The binder covered a stretch of helices and neighbouring loops where leucines and a phenylalanine lay among charged side chains. This surface belonged to a Thermoactinomycetaceae protein annotated as Sugar transport-related sRNA regulator N-term, and the binder was a nanobody.

Target sequence: MNSIEHFLELRLHFQKVETHRSFEVSLEELAEILNCSTRNVRRLLKNMEKEGLVFWKPGGGRGRRSRLYFRCSLKKALLSHMEDLLRRGRYREAVDWIKREGLPAEVRDACFRKLLLEFSFPRIDWTDCIRMMEQSSGRFKPVLISSASGKWMIVEDGRSPAATPGRTRFSRMIKR

Starting nanobody: EVQLVESGGGLVQAGGSLRLSCVASGIGASISSMAWYRQPPGNERDWVATILVLGTDYADSVKGRFTVSRDNAKNTLYLQMNSLEPEDTATYYCWDFWDEIWGQGTLVTVSS

Predicted structure:
């Protein structure tokens, strides 16, 4: 798990803490969230700070409480990480993040729209990624709209297509 | 509060070239997933080009003549338009897929 993934674990746990607002937290609490030792937490926080994800001020003489400050929102960090995963061809990992329990609906929906847009791009074969999304019992299903071009359209489950076959709301919403 | 501002429109003769810019500003602004649209006078807004993380695509009417690109350091999206035709006359808009916002538009007029 790299620095951005550790940051996302913290950011998700503290999702109600506003970006750019500092708060107090113990190293022990952070160690529980990240499932590691307090020594490892210090190393991970330094790495996150080096990457510009947090500002961290170690605790003073009153014990071990630190001040932590998130420099990035959960939504923007997740979008950025998912784009990096897409660039590296790690499509299943990108899909797995939007299925994460506890993810706020607004963030999940924004990230899901992002994936649907990228996967609908006609020059890339997304068949395996689309099948993985179907296997997750997700809200989205691929529909083949042109056998000649091999073009796929993704329809959000739980919402009826607004039109007959070949006229999908999603395809027009993307407005390529 | 992300904002998009297009520029670079103007009057150009058929066969000429023009480069449009779209600058994204504001906290959290990103140009990684963007599109160009155009609205000819008296008509609906038509898709022109899209640039995403995994690829770029163009409307058939502009393929080979238009090129979309971005400069991440300047947070700027570009549309290079070559071999312009009178049918390319329109107000051109950029669209941001992350924040789902439009720019204000920039007018391109292609005279014969």
């Amino acid at each position: 798990m790299n620095s951005i993934e550790h940051f996302l674990e913290l950011r998700l746990h503290f999702q109600k803490v506003e970006t750019h607002r500092s708060f107090e937290v113990s190293l022990e609490e952070l160690a529980e969230i990240l499932n590691c030792s307090t020594r490892n937490v210090r190393r991970l926080l330094k790495n996150m700070e080096k990457e510009g994800l947090v500002f961290w001020k170690p605790g003073g003489g009153r014990g071990r409480r630190s001040r932590l400050y998130f420099r990035c929102s959960l939504k923007k960090a997740l979008l950025s990480h998912m784009e990096d995963l897409l660039r590296r061809g790690r499509y299943r990992e990108a899909v797995d993040w939007i299925k994460r329990e506890g993810l706020p609906a607004e963030v999940r929906d924004a990230c899901f729209r992002k994936l649907l847009l990228e996967f609908s791009f006609p020059r890339i074969d997304w068949t395996d990624c689309i099948r993985m999304m179907e296997q997750s019992s997700g809200r989205f299903k691929p529909v083949l709209i042109s056998s000649a071009s091999g073009k796929w359209m993704i329809v959000e489950d739980g919402r009826s297509p607004a039109a007959t076959p070949g006229r999908t709301r999603f395809s027009r919403m993307i407005k390529r | 509060e992300v904002q998009l501002v297009e520029s670079g429109g103007g009057l150009v003769q058929a066969g000429g070239s023009l480069r449009l810019s779209c600058v994204a500003s504001g906290i959290g602004a990103s140009i990684s997933s963007m599109a160009w649209y155009r609205q000819p006078p008296g008509n609906e807004r038509d898709w022109v080009a899209t640039i995403l993380v995994l690829g770029t695509d163009y409307a058939d009417s502009v393929k080979g003549r238009f090129t979309v690109s971005r400069d991440n350091a300047k947070n700027t999206l570009y549309l290079q338009m070559n071999s312009l035709e009178p049918e390319d006359t329109a107000t051109y808009y950029c669209w941001d897929f992350w924040d789902e916002i439009w720019g204000q538009g920039t007018l391109v007029t292609v005279s014969s």

Every structure and effect described here was predicted by computer rather than measured. Numbering runs sequentially along each chain, and CDR1 to CDR3 are the nanobody's binding loops. Each variant was compared with the working design, the best so far.

## Val53Trp and Thr56Leu

In CDR2, Val53 rested against the target's Glu83, Arg87 and Glu118, hydrogen-bonding to the last through its backbone. Thr56 grazed target Phe121. When Val53Trp and Thr56Leu went into the binder, predicted affinity fell sharply.

No reliable pose emerged. Tryptophan may have been too bulky for the valine's place, though the leucine could have contributed.

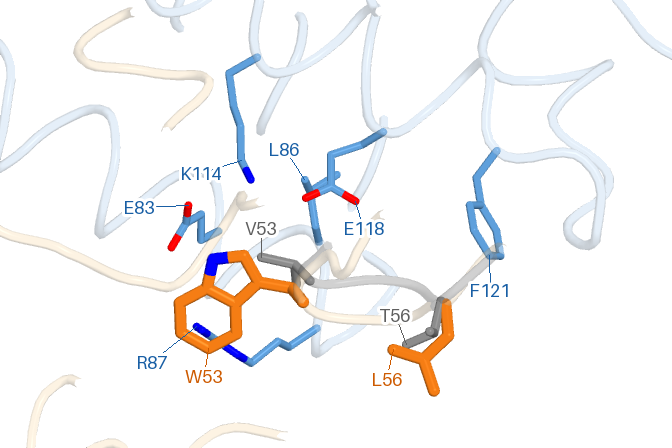
Val53Trp and Thr56Leu on the earlier pose, with old side chains gray, new ones orange, and target residues including Glu83, Glu118 and Phe121 blue. Here and below, any dashes link polar atoms that lie close in one sampled model; the text goes by what most predictions agree on, which may be fewer bonds.

## Trp98Tyr and Glu100Lys

In CDR3, Trp98 lay against the target's Lys76, Leu79 and Ser80 and hydrogen-bonded to its Glu83. Glu100 formed a salt bridge with target Arg113. In the Trp98Tyr and Glu100Lys variant, predicted recognition was much poorer than in the working design.

The binder could not be placed with confidence. Reversing the charge beside an arginine plausibly turned attraction into repulsion.

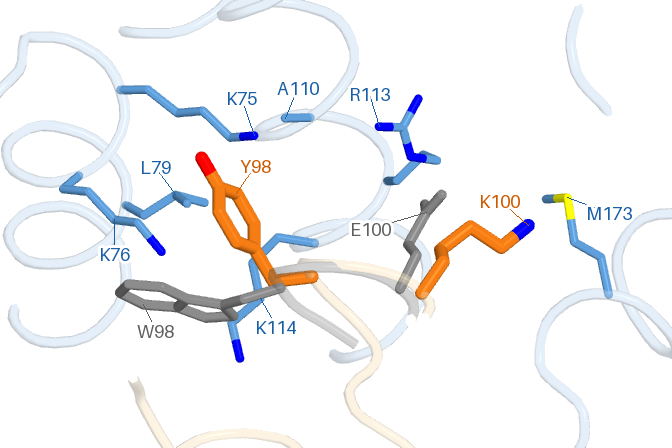
Trp98Tyr and Glu100Lys on the earlier pose, with target Lys76, Leu79 and Arg113.

## Asp57Asn and Trp98Phe

Asp57 in CDR2 touched target Phe121, while Trp98 lay along the helix bearing target Glu83. With Asp57Asn and Trp98Phe, modelled binding weakened.

The pose shifted. Asn57 still met Phe121, but Phe98 kept only target Leu79. Its smaller ring cannot donate a hydrogen bond, so it probably gave up contacts without replacing them.

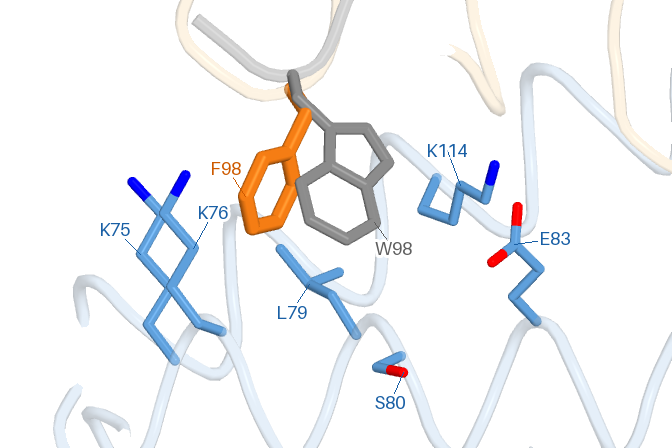
Trp98Phe with target Lys76, Leu79, Ser80 and Glu83.

## Leu52Gly and Gly55Arg

In CDR2, Leu52 nestled against the target's Leu117, Glu118 and Phe121, and Gly55 just brushed that phenylalanine. Putting Leu52Gly and Gly55Arg into the binder greatly lowered its expected affinity.

There was no dependable pose to inspect. Glycine removes the side chain entirely, which may have cost packing and loosened the loop.

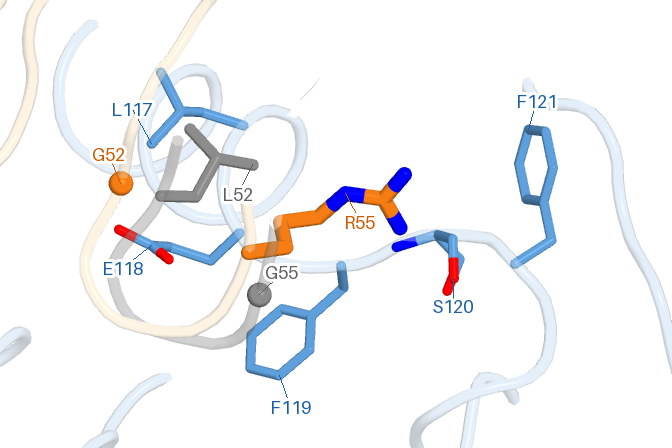
Leu52Gly and Gly55Arg with target Leu117, Glu118 and Phe121.

## Asp57Asn and Trp98Asp

The binder's Asp57 still sat on target Phe121, and its Trp98 on target Lys76, Leu79, Ser80 and Glu83. In the Asp57Asn and Trp98Asp variant, computed recognition improved, and both swaps entered the working design.

In a shifted pose, Asp98 kept Leu79 and formed a salt bridge with target Lys114, which also gained a hydrogen bond from binder Ser32. Asn57 stayed on Phe121, while binder Trp47 and Leu54 lost target Arg176 and Ile124, respectively. The earlier Phe98 variant also carried Asn57, so the difference between the two came from position 98. Pairing an acid with the lysine was probably worth more than an aromatic ring.

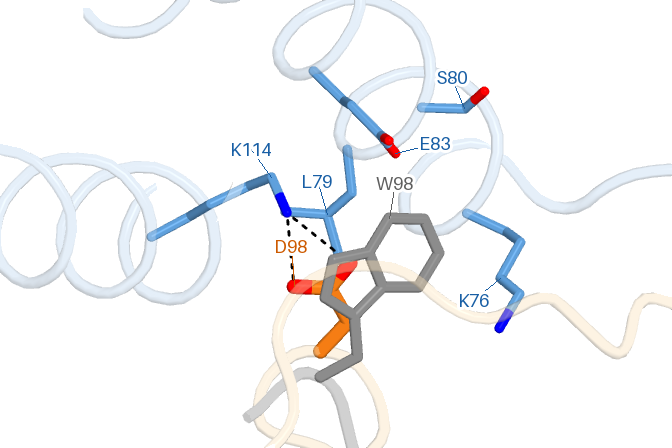
Trp98Asp with target Leu79, Glu83 and Lys114.

## Val53Tyr and Trp95Ile

Val53 now sat among the target's Glu83, Leu86, Arg87 and Glu118, whereas Trp95 in CDR3 had no consistent target contact. With Val53Tyr and Trp95Ile, predicted binding weakened greatly.

The pose was uncertain. This second setback with a large ring at 53 suggested limited room, although replacing Trp95 might also have disturbed CDR3.

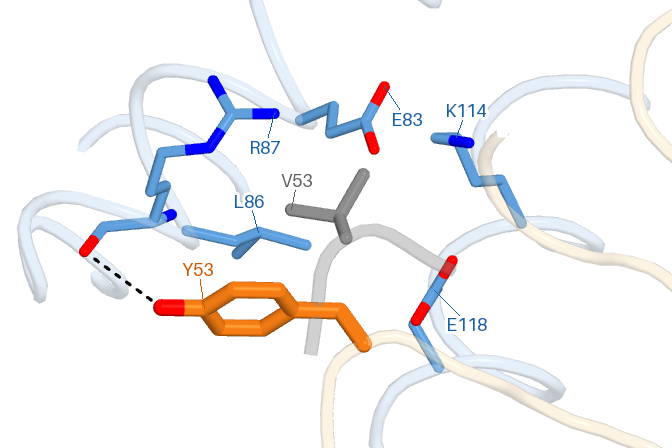
Val53Tyr with target Glu83, Leu86, Arg87 and Glu118.

## Asp98Tyr and Glu100Asp

The binder's Asp98 and Glu100 formed salt bridges with target Lys114 and Arg113, respectively. When Asp98Tyr and Glu100Asp went in, computed affinity dropped steeply.

No convincing arrangement was found. Tyrosine removed one charge and aspartate shortened the reach of the other, so both bridges may have suffered.

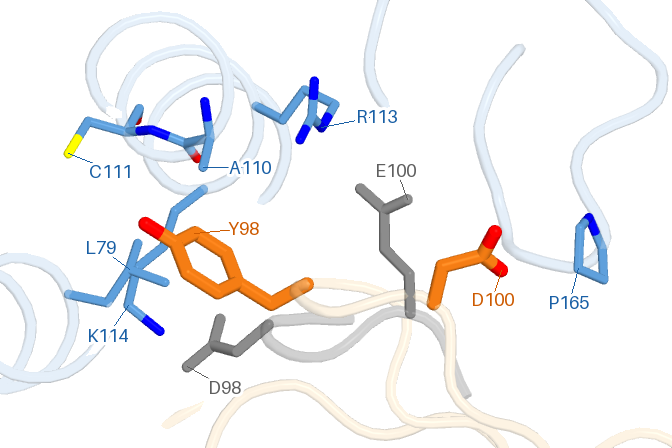
Asp98Tyr and Glu100Asp on the earlier pose, with target Leu79, Arg113 and Lys114.

## Ser33Ala and Leu52Lys

Ser33 in CDR1 hydrogen-bonded to target Lys114, and Leu52 leaned on target Leu117, Glu118 and Phe121. In the Ser33Ala and Leu52Lys variant, modelled recognition was poorer than in the working design.

The binder moved, and Ala33 only skimmed Leu117. Lys52 touched Leu117 and Glu118 and hydrogen-bonded to the former's backbone, but both it and binder Asn57 were off Phe121. The new bond apparently did not repay the lost serine hydroxyl and packing.

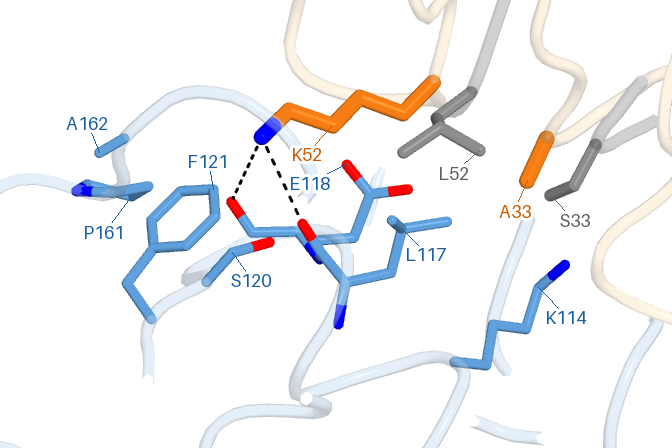
Ser33Ala and Leu52Lys with target Lys114, Leu117, Glu118 and Phe121.

## Thr56Lys and Phe97Leu

Thr56 scarcely reached target Phe121, while Phe97 in CDR3 pressed on target Leu117. With Thr56Lys and Phe97Leu, binding was predicted to weaken.

Lys56 found no lasting partner. Leu97 kept Leu117 and added a backbone hydrogen bond to target Arg113. As the pose changed, however, binder Glu100 traded Arg113 for target Arg139, and binder Leu52 and Asn57 left Phe121. That wider rearrangement may explain the loss.

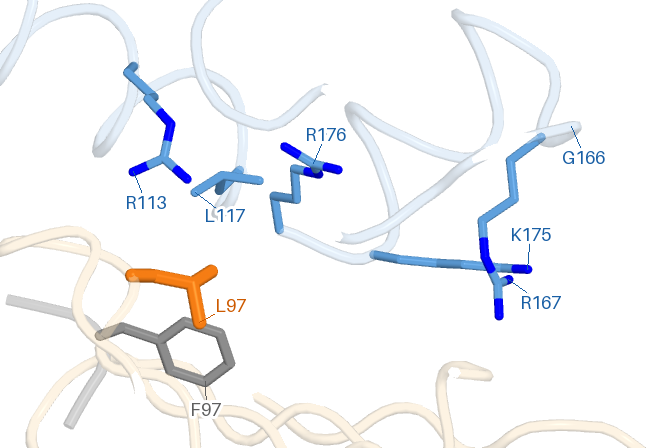
Phe97Leu with target Arg113 and Leu117.

## Leu52Ala and Gly55Lys

The binder's Leu52 covered target Leu117, Glu118 and Phe121, while Gly55 made only glancing contact with the last. When Leu52Ala and Gly55Lys went in, predicted affinity rose, and both were carried forward.

In the adjusted pose, Ala52 kept only Leu117. Lys55 lay along Glu118 and Phe121, hydrogen-bonding through its backbone to Glu118 and also bonding to the backbone of target Phe119. Binder Leu54 gained Phe121 as Asn57 lost it, and Val53 lost its packing against Glu118.

Lysine's long hydrocarbon stem probably took over packing from the leucine. Since the similar Gly52 and Arg55 pair had fared badly, alanine's methyl group, lysine's slimmer tip, or both may have mattered.

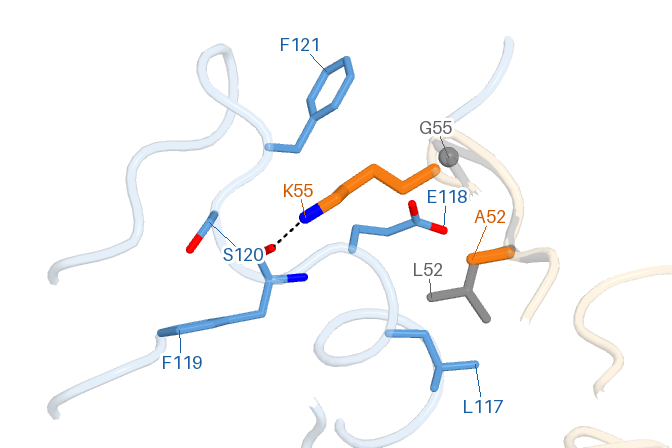
Leu52Ala and Gly55Lys, with the old binder laid onto the new pose beside target Leu117, Glu118, Phe119 and Phe121.

## Thr50Trp and Asp98His

Thr50 in CDR2 lightly touched target Leu117, and Asp98 met target Leu79 and Lys114. In the Thr50Trp and Asp98His variant, expected recognition was far poorer than in the working design.

The binder shifted, with Trp50 resting on Leu117. His98 touched target Leu79, Ser80 and Glu83, hydrogen-bonding to the last as the original tryptophan had. Lys114 lost both the salt bridge and its bond to binder Ser32, a likely cost, though the bulk at 50 could share the blame.

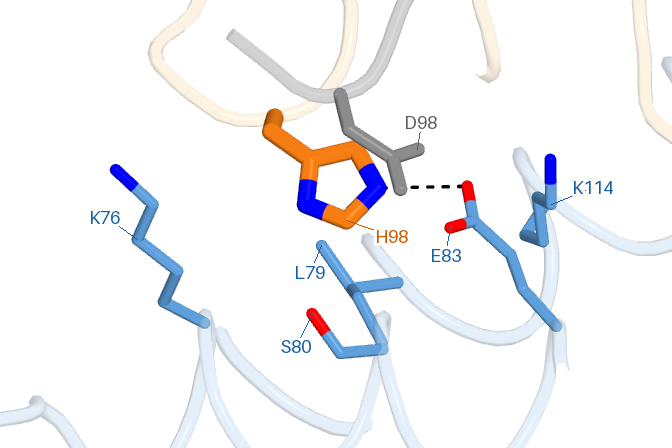
Asp98His with target Leu79, Ser80, Glu83 and Lys114.

## Phe97Trp and Asp98Leu

The binder's Phe97 lay on target Leu117, next to the bridge from Asp98 to target Lys114. With Phe97Trp and Asp98Leu, computed binding weakened markedly.

No trustworthy pose resulted. Leucine resembles aspartate in shape but has no charge, again suggesting a need for the acid, although the larger ring at 97 may also have fitted poorly.

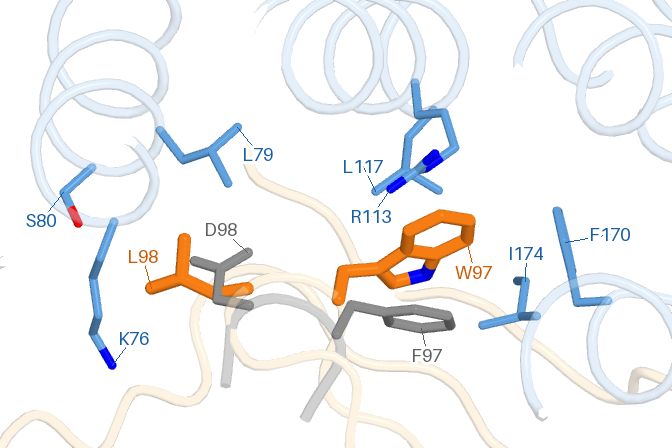
Phe97Trp and Asp98Leu with target Leu79, Arg113 and Leu117.

## Ser30Gly and Asp99Leu

Ser30 in CDR1 had no regular target partner, while Asp99 in CDR3 formed a salt bridge with target Lys76. Putting Ser30Gly and Asp99Leu into the binder lowered its modelled affinity.

Neither new residue held a contact, and binder Leu54 and Lys55 slipped off target Phe121. Losing the charge pair may have let the binder drift.

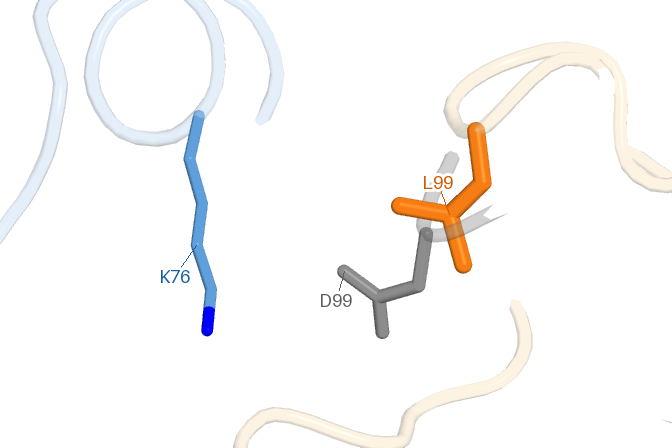
Asp99Leu with target Lys76.

## Ile31His and Glu100Trp

Ile31 in CDR1 grazed target Glu83, and Glu100 now paired with both Arg113 and Arg159 of the target. In the Ile31His and Glu100Trp variant, predicted recognition was much poorer.

His31 made no stable contact, while Trp100 settled against target Arg113, Trp126 and Ile130. The repositioned binder gained framework contacts, but its Ser32 lost Glu83, and its Leu54 and Lys55 left target Phe121. Hydrophobic packing seemed a poor substitute for two salt bridges.

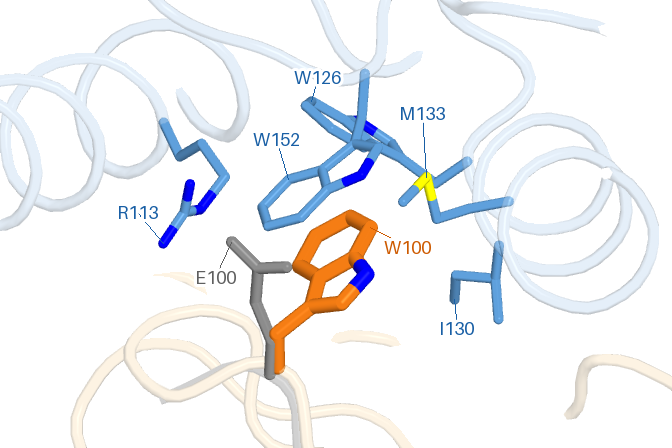
Glu100Trp, with the old binder laid onto the new pose beside target Arg113, Trp126 and Ile130.

## Ser32Asp and Glu100Arg

Ser32 in CDR1 hydrogen-bonded to target Glu83 and Lys114, while Glu100 bridged the two target arginines. With Ser32Asp and Glu100Arg, modelled binding weakened severely.

The binder's placement was unresolved. Each swap could have brought like charges together, aspartate beside Glu83 and arginine beside the arginines.

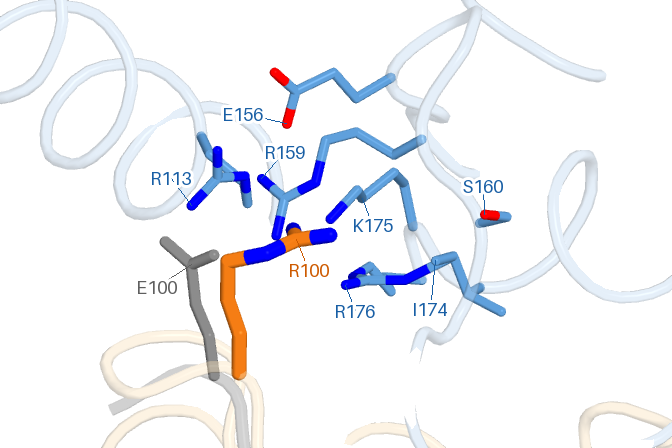
Glu100Arg on the earlier pose, with target Arg113 and Arg159.

## Ser33Phe and Leu54Val

Ser33 hydrogen-bonded to target Lys114, and Leu54 in CDR2 was tucked against target Leu86, Tyr91, Glu118 and Phe121. When Ser33Phe and Leu54Val went in, expected affinity fell a long way.

No clear pose appeared. Phenylalanine may have crowded a small polar site, and valine may have been too short to reach the leucine's partners.

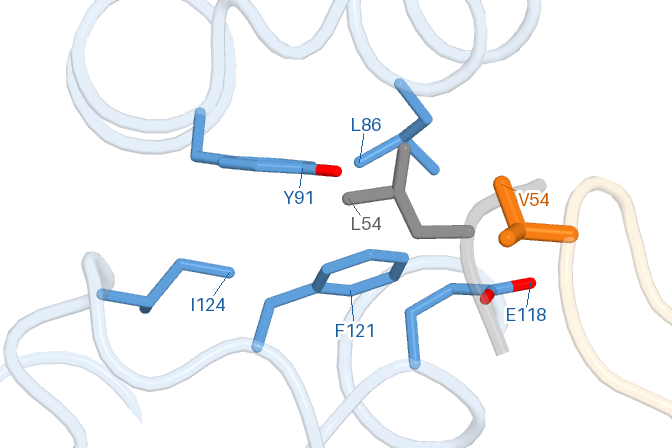
Leu54Val with target Leu86, Tyr91, Glu118 and Phe121.

## What this target wants from a binder

The best design carried Leu52Ala, Gly55Lys, Asp57Asn and Trp98Asp. It had a confidently modelled interface and was predicted to bind far better than the starting nanobody.

Final sequence: EVQLVESGGGLVQAGGSLRLSCVASGIGASISSMAWYRQPPGNERDWVATIAVLKTNYADSVKGRFTVSRDNAKNTLYLQMNSLEPEDTATYYCWDFDDEIWGQGTLVTVSS

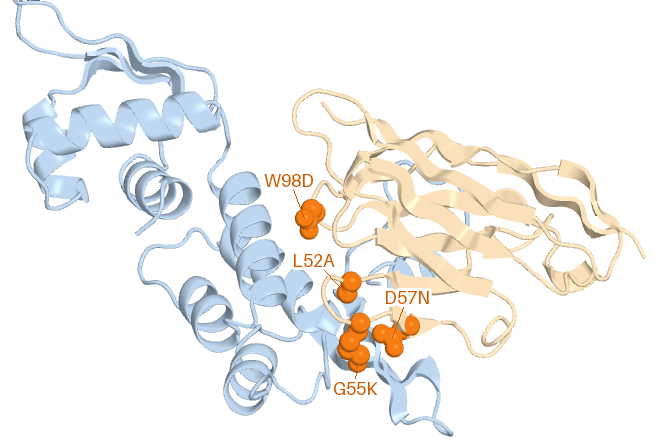
The final complex, with the target pale blue, the binder pale orange and the side chains changed from the start as orange spheres.

The predictions favored an acidic CDR3 facing the target's positive charges: binder Asp98 with Lys114, Asp99 with Lys76, and Glu100 with Arg113 and Arg159. Beside them, binder Phe97 covered target Leu117. In CDR1, the small, polar Ser32 and Ser33 hydrogen-bonded to target Lys114, with Ser32 also reaching target Glu83.

In CDR2, they favored modest hydrophobic side chains: Ala52 on target Leu117, and Val53 and Leu54 around target Leu86. Lys55, introduced with Ala52, reached target Phe121, while the binder's backbone from 53 to 55 held target Glu118.

Swaps came in pairs, so most single-residue lessons remain inferences. Still, the predictions argued against removing or reversing the CDR3 charges, replacing the serines at 32 and 33, or putting large rings at 53.